Designing a minibinder for Regulator of nucleoside diphosphate kinase

A protein surface that mixes hydrophobic side chains with exposed backbone and charged groups poses a chemical problem. Covering the hydrophobic parts is favorable, but any polar group buried along with them loses its water and needs a new partner. The site considered here, on Regulator of nucleoside diphosphate kinase, presents such a mixture across loops, strands and helices.

Target sequence: MKYGQLIVDKKEYSLLMRSIADSRSQEDKIYRESLKKLKLELLTAKVIEDEIMPDDVIRFNSIVSISTPYNVERSYQIVAPEKSDILQNKISILSPMALALFGYAKGDKIIWEFPSGMNTIEIIAVKQQKSLLKKESV

Starting minibinder, 64 residues: SSKEKELNKKVLDELQDRFGPIAEAFYEKFQKASAEEQKKMLRKVFRALGITPEEAEKLKKAVQ

Here is the predicted structure of the unmutated complex.
Amino acid sequence: MKYGQLIVDKKEYSLLMRSIADSRSQEDKIYRESLKKLKLELLTAKVIEDEIMPDDVIRFNSIVSISTPYNVERSYQIVAPEKSDILQNKISILSPMALALFGYAKGDKIIWEFPSGMNTIEIIAVKQQKSLLKKESV
Amino acid sequence: SSKEKELNKKVLDELQDRFGPIAEAFYEKFQKASAEEQKKMLRKVFRALGITPEEAEKLKKAVQ
């Protein structure tokens, strides 16, 4: 773990907690284990302001490239639940894979239980989707 | 039934293309399963990936 702990933006921490509370998933083992692991890691997470967030930490709207033992690289955009779109490789923040990745950084290795079994995910790249809201203030 | 199994395989192949090795350990089991068992296995994968029923239908149409 590059930063020794998860790094999370203050507003995104709150948004994530609201999204979890609203979604009340009840059944899937992989979801429950991913959520349990994330909740434990969030207990010791460093919660900071947007301005000082590292560029290589996985956040809302991040485009993340990952690698597994069998594939060289796959990229996904992590989005709010209502914006998910499998055909555009946009996965919900509440998906089991996104829950396993959130707050980790480029170069981190994560053991995650795929539907096919336990595998190591390596985070190859993180690209932030910049907000273009600086021109919206009038 | 044979048409159903072909669709189920196309769906699994598309998921593996998009998400990597999500089915590698059980791919042989999947191929030997009945069409109904394959559908159950796919629903489990959809839930594990957080894919909504609406998204699943879009994916099925995209691979037909």

All structures and outcomes discussed here come from a structural model, so they are plausible predictions that no experiment has checked. Each design carries substitutions made in the template, the best binder so far, and is compared with it.

1. P21V+A23S is predicted to be helpful. Both positions lie in the binder's loop after helix 1. Pro21 rests against the target's Thr68 and Tyr70, whereas valine meets Phe114 and keeps the backbone hydrogen bond to Ser116. Ala23 only grazes the target, while serine contacts Tyr70 and hydrogen bonds to the Ser116 backbone. Elsewhere, binder Gly20 gains a backbone hydrogen bond to target Thr68, and binder Arg47 a salt bridge to target Asp28. Either substitution could account for the gain, and both enter the template.

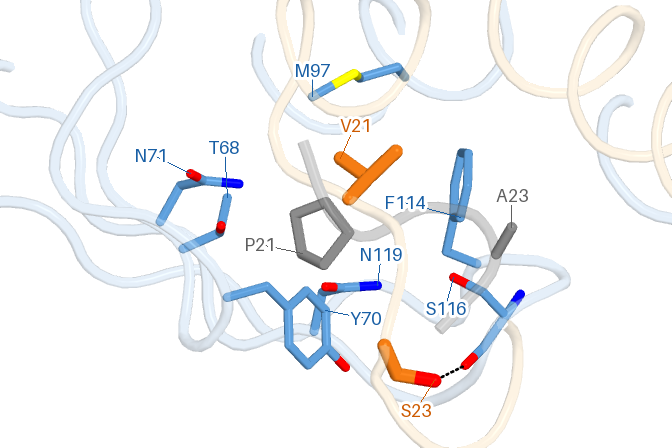
P21V+A23S, with old side chains in gray, new ones in orange, and target residues including Thr68, Tyr70, Phe114 and Ser116 in blue. In every panel, a dashed line is a polar contact in that particular model; the text follows the consensus of the predictions, so the two can differ.

2. E55V gives a far poorer predicted binder. Glu55, in binder helix 4, hydrogen bonds to the backbone of the target's Asp85 and Ile86. Valine still touches Ile86, but its side chain cannot accept hydrogen bonds. Those bonds appear to be worth more than relief from the like charge of nearby Asp85, and the template keeps glutamate.

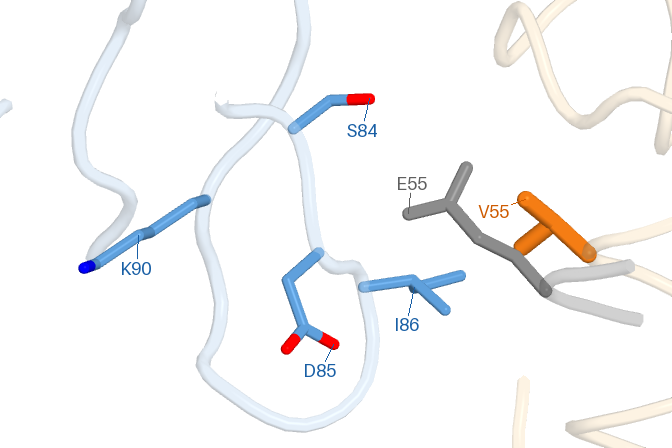
E55V beside target Ser84, Asp85 and Ile86.

3. Q16I+K44F is predicted to be very harmful and is not kept. Position 16, in binder helix 1, is marginal to the interface with either residue, and position 44, in helix 3, lies against target Pro115 in both cases. Elsewhere, backbone hydrogen bonds shift, and the one between binder Ala48 and target Met97 is lost. The local contacts do not explain so large a drop.

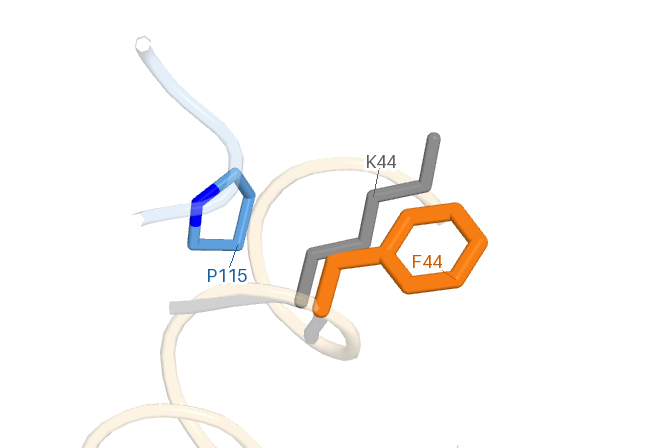
K44F beside target Pro115.

4. A48L makes a much better predicted binder and joins the template. Alanine, in binder helix 3, already sits among the target's Ile30, Trp112, Phe114 and Pro115. Leucine contacts the same residues except Phe114 and preserves the backbone hydrogen bond to Met97. Its larger hydrophobic side chain probably fills this space more completely. Some distant contacts also change, with binder Gln16 gaining a hydrogen bond to the backbone of target Tyr70.

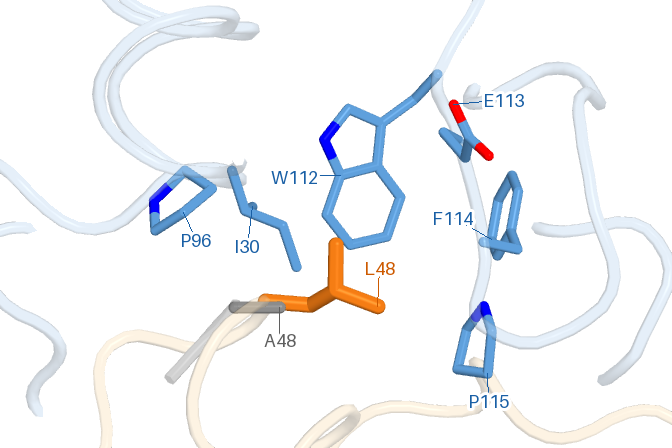
A48L among target Ile30, Trp112, Phe114 and Pro115.

5. L48M+L49I, in helix 3, is predicted to be harmful. Methionine reaches the target's Glu113 and Phe114 but gives up Trp112 and the backbone hydrogen bond to Met97. Binder position 49 touches Met97 with either side chain. A poorer fit of the flexible methionine is plausible, although the isoleucine may contribute. Both leucines stay.

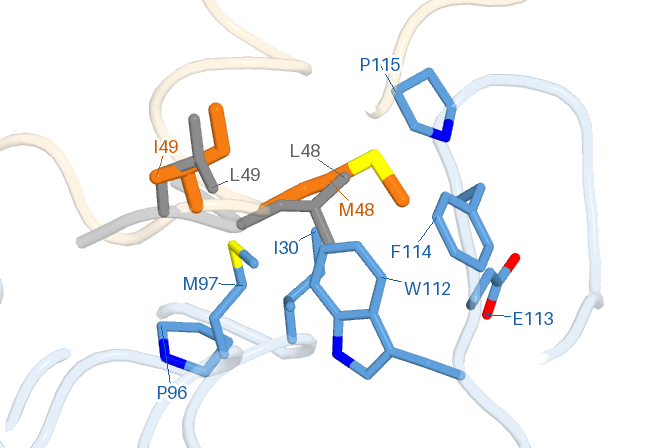
L48M+L49I with target Ile30, Met97, Trp112 and Pro115.

6. With Q16A+E55D, the design is a poorer predicted binder and is set aside. Alanine cannot make glutamine's hydrogen bond to the backbone of target Tyr70. Aspartate, one methylene shorter than glutamate, loses the bonds to the target's Asp85 and Ile86 backbone while sitting near the negative charge of Asp85. Together with E55V, this suggests that position 55 needs reach as well as a hydrogen bond acceptor, though Q16A may share the cost.

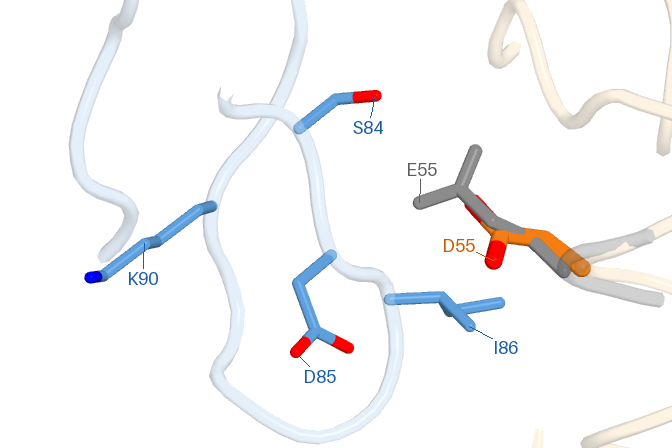
E55D beside target Ser84, Asp85 and Ile86.

7. The pair S23D+L48A is predicted to be harmful, so the template stands. Aspartate in the binder loop retains serine's contact with target Tyr70 and a hydrogen bond to Ser116. Alanine at 48 keeps only the target's Trp112, losing Ile30, Pro115 and the backbone bond to Met97. Since design 4 isolates the opposite change, removing leucine is the likelier cause.

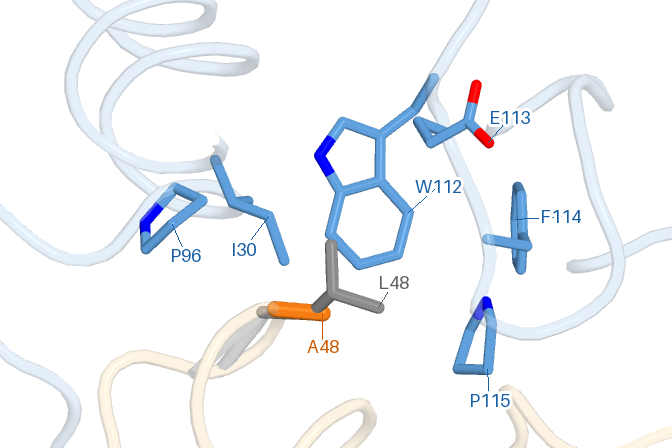
L48A among target Ile30, Trp112 and Pro115.

8. I22Q+S23N yields a poorer predicted binder and is dropped. Loop position 22 hardly engages the target before or after, and asparagine at 23 reproduces serine's contacts with target Tyr70 and Ser116. Binder Gln16 loses its hydrogen bond to Tyr70, while binder Phe19 gains a backbone bond to target Tyr76. These contacts offer no clear explanation.

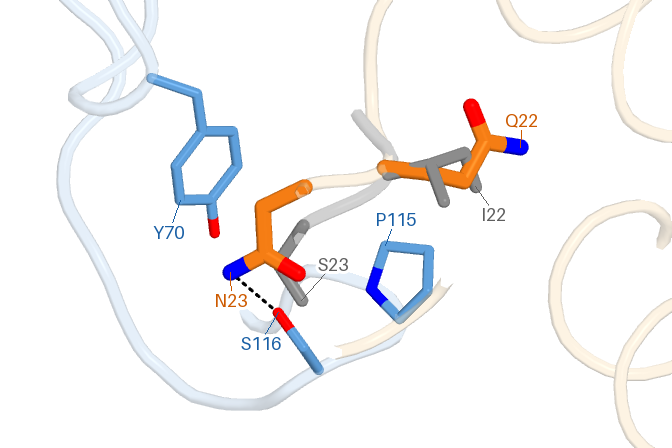
I22Q+S23N near target Tyr70, Pro115 and Ser116.

9. F19M+V21I is predicted to be helpful, and both substitutions pass into the template. At the end of binder helix 1, methionine keeps phenylalanine's contacts with target Tyr76 and Ile86 and loses Ile91, while its backbone hydrogen bonds to Tyr76. In the loop, isoleucine extends valine's contacts with the target's Phe114 and Pro115 to Met97 and Trp112. It thus shares a hydrophobic patch with binder Leu48. Fuller coverage of that patch may explain the gain, but neither substitution is tested alone.

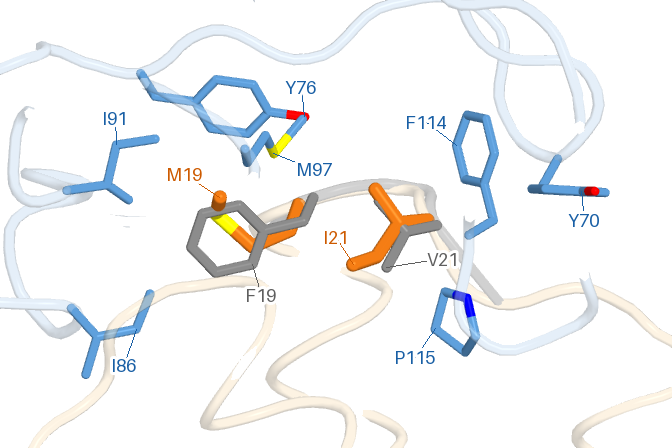
F19M+V21I with target Tyr76, Ile86, Met97, Phe114 and Pro115.

10. M19Y+F26S produces a far poorer predicted binder. Tyrosine keeps methionine's contacts and adds target Ile91. In binder helix 2, serine gives up phenylalanine's contact with target Pro115 and only brushes Ser116. The binder's Ile21 also loses target Trp112, and its Ser23 and Lys44 lose hydrogen bonds. Removing the ring at 26 may loosen this region, or tyrosine may displace it. Neither substitution is retained.

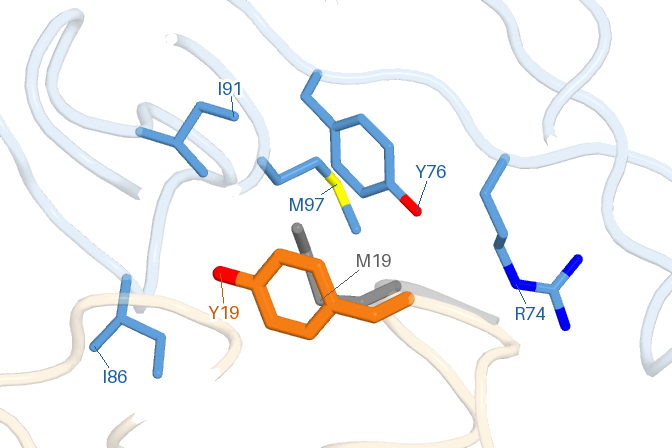
M19Y near target Tyr76, Ile86 and Ile91.

11. D17H+K44Y is predicted to be harmless, with no gain that would alter the template. Position 17, in binder helix 1, hydrogen bonds to target Arg74 through its backbone, which histidine can do equally well. Tyrosine at 44 stays against target Pro115 and trades lysine's hydrogen bond to that residue for contact with Ile30. An aromatic ring can apparently be accommodated here, which cautions against blaming K44F alone in design 3.

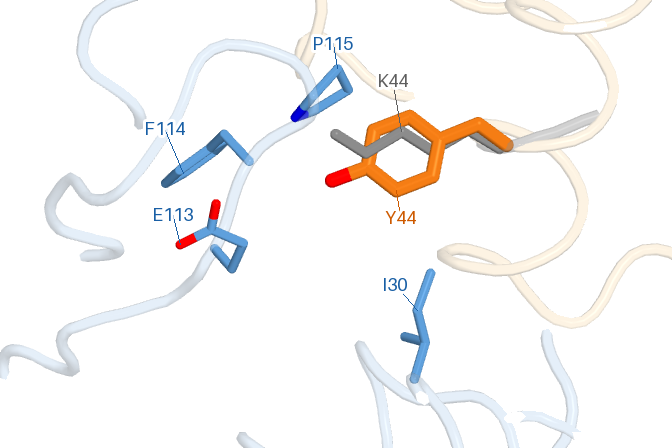
K44Y near target Ile30 and Pro115.

12. F26I+L49H is predicted to be strongly harmful and is discarded. Isoleucine retains target Pro115 and adds Ser116. Leu49 lies at the fringe of the interface in this template, whereas histidine presses against the target's Met97 and Trp112. As in design 10, binder Ile21 loses Trp112, and binder Ser23 and Lys44 lose hydrogen bonds. A polar ring may be costly in this hydrophobic patch, though the beta-branched isoleucine could also disturb helix 2.

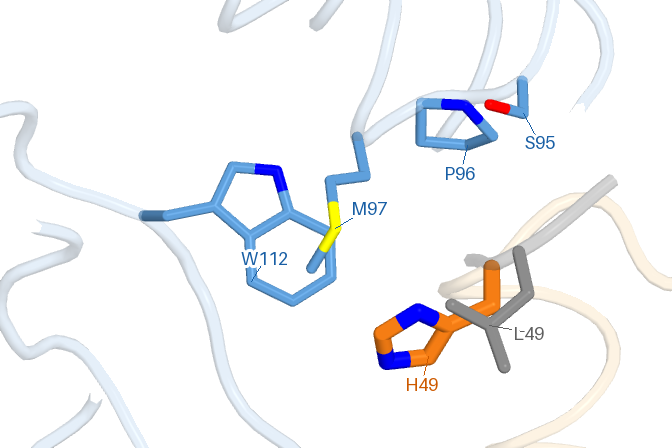
L49H near target Ser95, Met97 and Trp112.

13. G50S leaves predicted binding about the same. Glycine, in the binder loop after helix 3, skims the target's Ser95 and Pro96, and serine makes fuller contact with Ser95. There seems to be room for a small side chain but little reward for it, so the template keeps glycine.

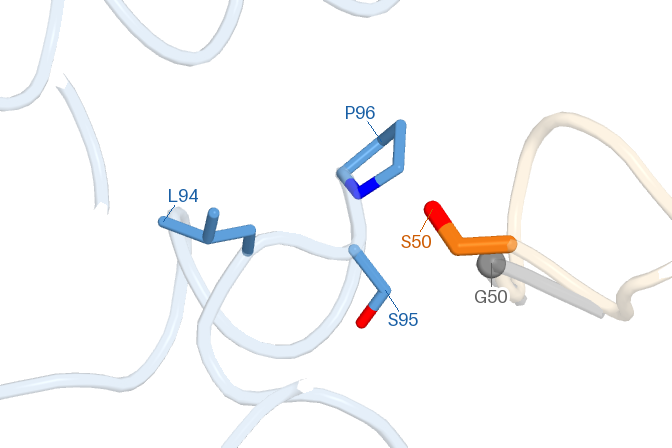
G50S beside target Leu94, Ser95 and Pro96.

14. R18Y results in a much poorer predicted binder. From binder helix 1, arginine hydrogen bonds to the target's Asn89 and to the backbone of Ile86 and Leu87, while also lying against Leu87. Tyrosine makes only glancing contacts. Its rigid ring and lone hydroxyl probably cannot replace a long, flexible chain tipped with several hydrogen bond donors. Arginine stays.

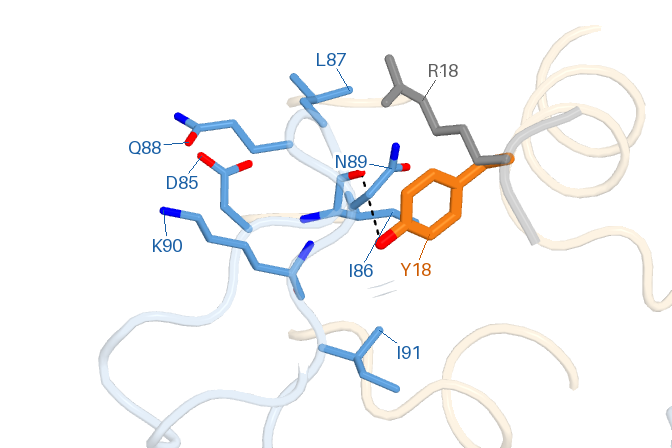
R18Y beside target Ile86, Leu87 and Asn89.

15. F26L is predicted to be harmless. Leucine contacts target Pro115 just as phenylalanine does, suggesting that a sizeable hydrophobic side chain can serve here without being aromatic. With no advantage to the swap, the template retains Phe26.

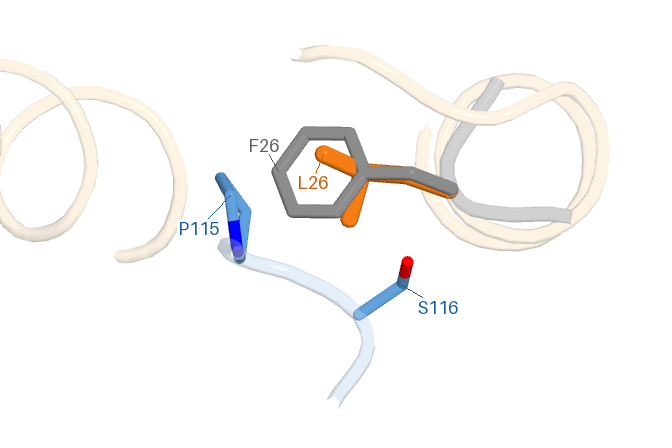
F26L beside target Pro115 and Ser116.

16. R47M is neither a better nor a poorer predicted binder, and is not adopted. Arginine, in binder helix 3, forms a salt bridge with target Asp28 and touches Ile30, while methionine simply rests against Asp28. The bridge may contribute little overall, as often happens when water competes for the charges.

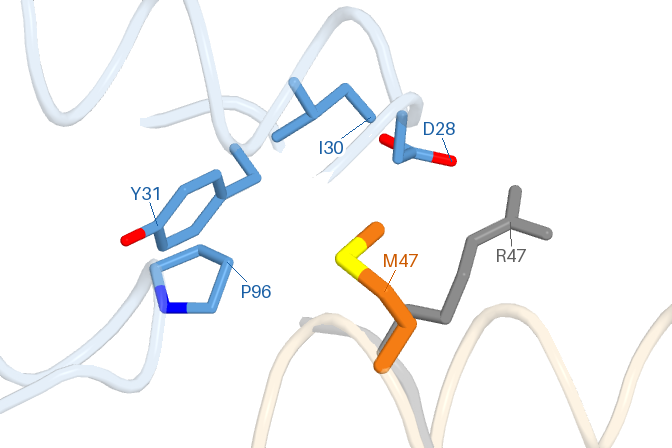
R47M near target Asp28 and Ile30.

17. The substitution K58I is predicted to be harmless but no help. Lysine, in binder helix 4, scarcely reaches target Leu87. Isoleucine settles against it, while binder Glu55 loses contact with target Asp85. Extra hydrophobic contact at this edge seems to be worth little, and the template is unchanged.

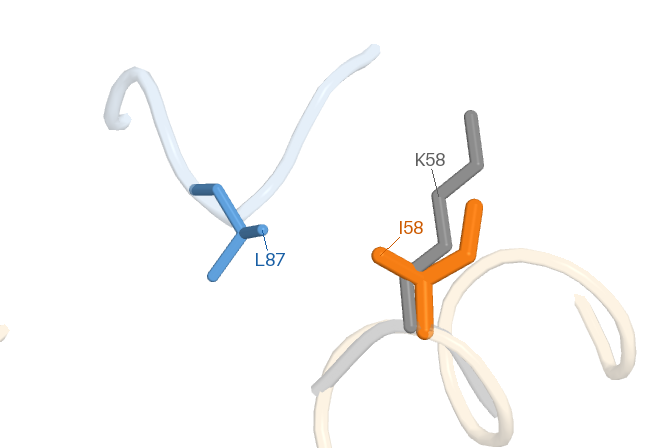
K58I beside target Leu87.

18. L48V is predicted to be harmful. Valine keeps the target's Ile30 and Trp112 and the backbone bond to Met97, but no longer reaches Pro115. Binder Gln16 and Arg47 also lose contacts. Valine is shorter than leucine and less suited to a helix, and either property could matter. As with alanine, incomplete filling is a reasonable inference, and leucine stays.

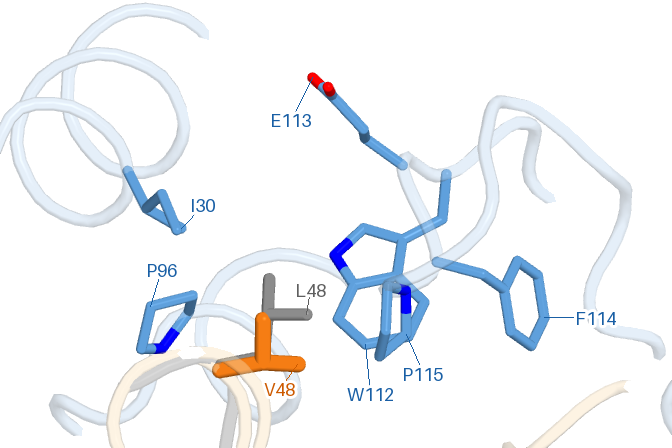
L48V among target Ile30, Trp112 and Pro115.

The best design overall is design 9, which differs from the start by F19M+P21I+A23S+A48L. It is a far better predicted binder than the starting sequence, and its interface is modelled with confidence.

Final sequence: SSKEKELNKKVLDELQDRMGIISEAFYEKFQKASAEEQKKMLRKVFRLLGITPEEAEKLKKAVQ

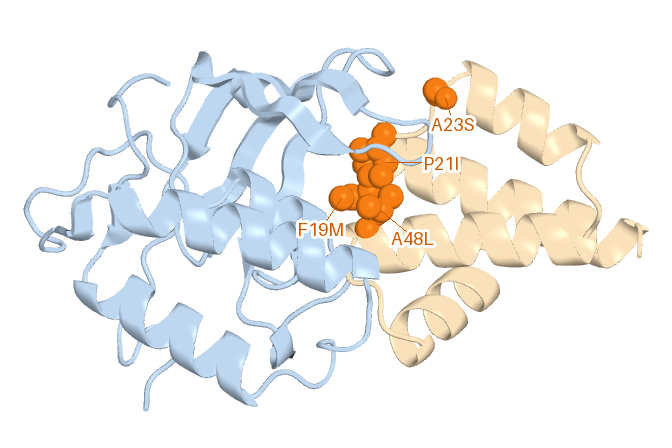
The final complex, with the target in pale blue, the binder in pale orange, and side chains that differ from the start as orange spheres.

The predictions favor a binder that covers the hydrophobic patch formed by the target's Ile30, Met97, Trp112, Phe114 and Pro115. The clearest preference is for leucine at binder position 48, over the smaller alanine and valine and probably over methionine. Isoleucine at 21 shares this patch, and position 26 accepts phenylalanine or leucine against Pro115. Nearby, binder Met19 meets target Tyr76 and Ile86, and binder Ser23 meets target Tyr70 and Ser116. Support for Met19, Ile21 and Ser23 comes only from paired substitutions.

At the target loop running from Ser84 to Asn89, the predictions favor long polar side chains that hydrogen bond to its backbone: arginine at binder position 18 and glutamate at 55. They argue against trading these for aromatic or hydrophobic residues and, less certainly, against shortening 55 or placing polar residues at 26 and 49. Binder positions 17, 44, 47, 50 and 58 each tolerate a substitution without benefit. Predicted binding thus appears to depend more on a well-filled hydrophobic patch and satisfied backbone groups than on added contacts around the rim.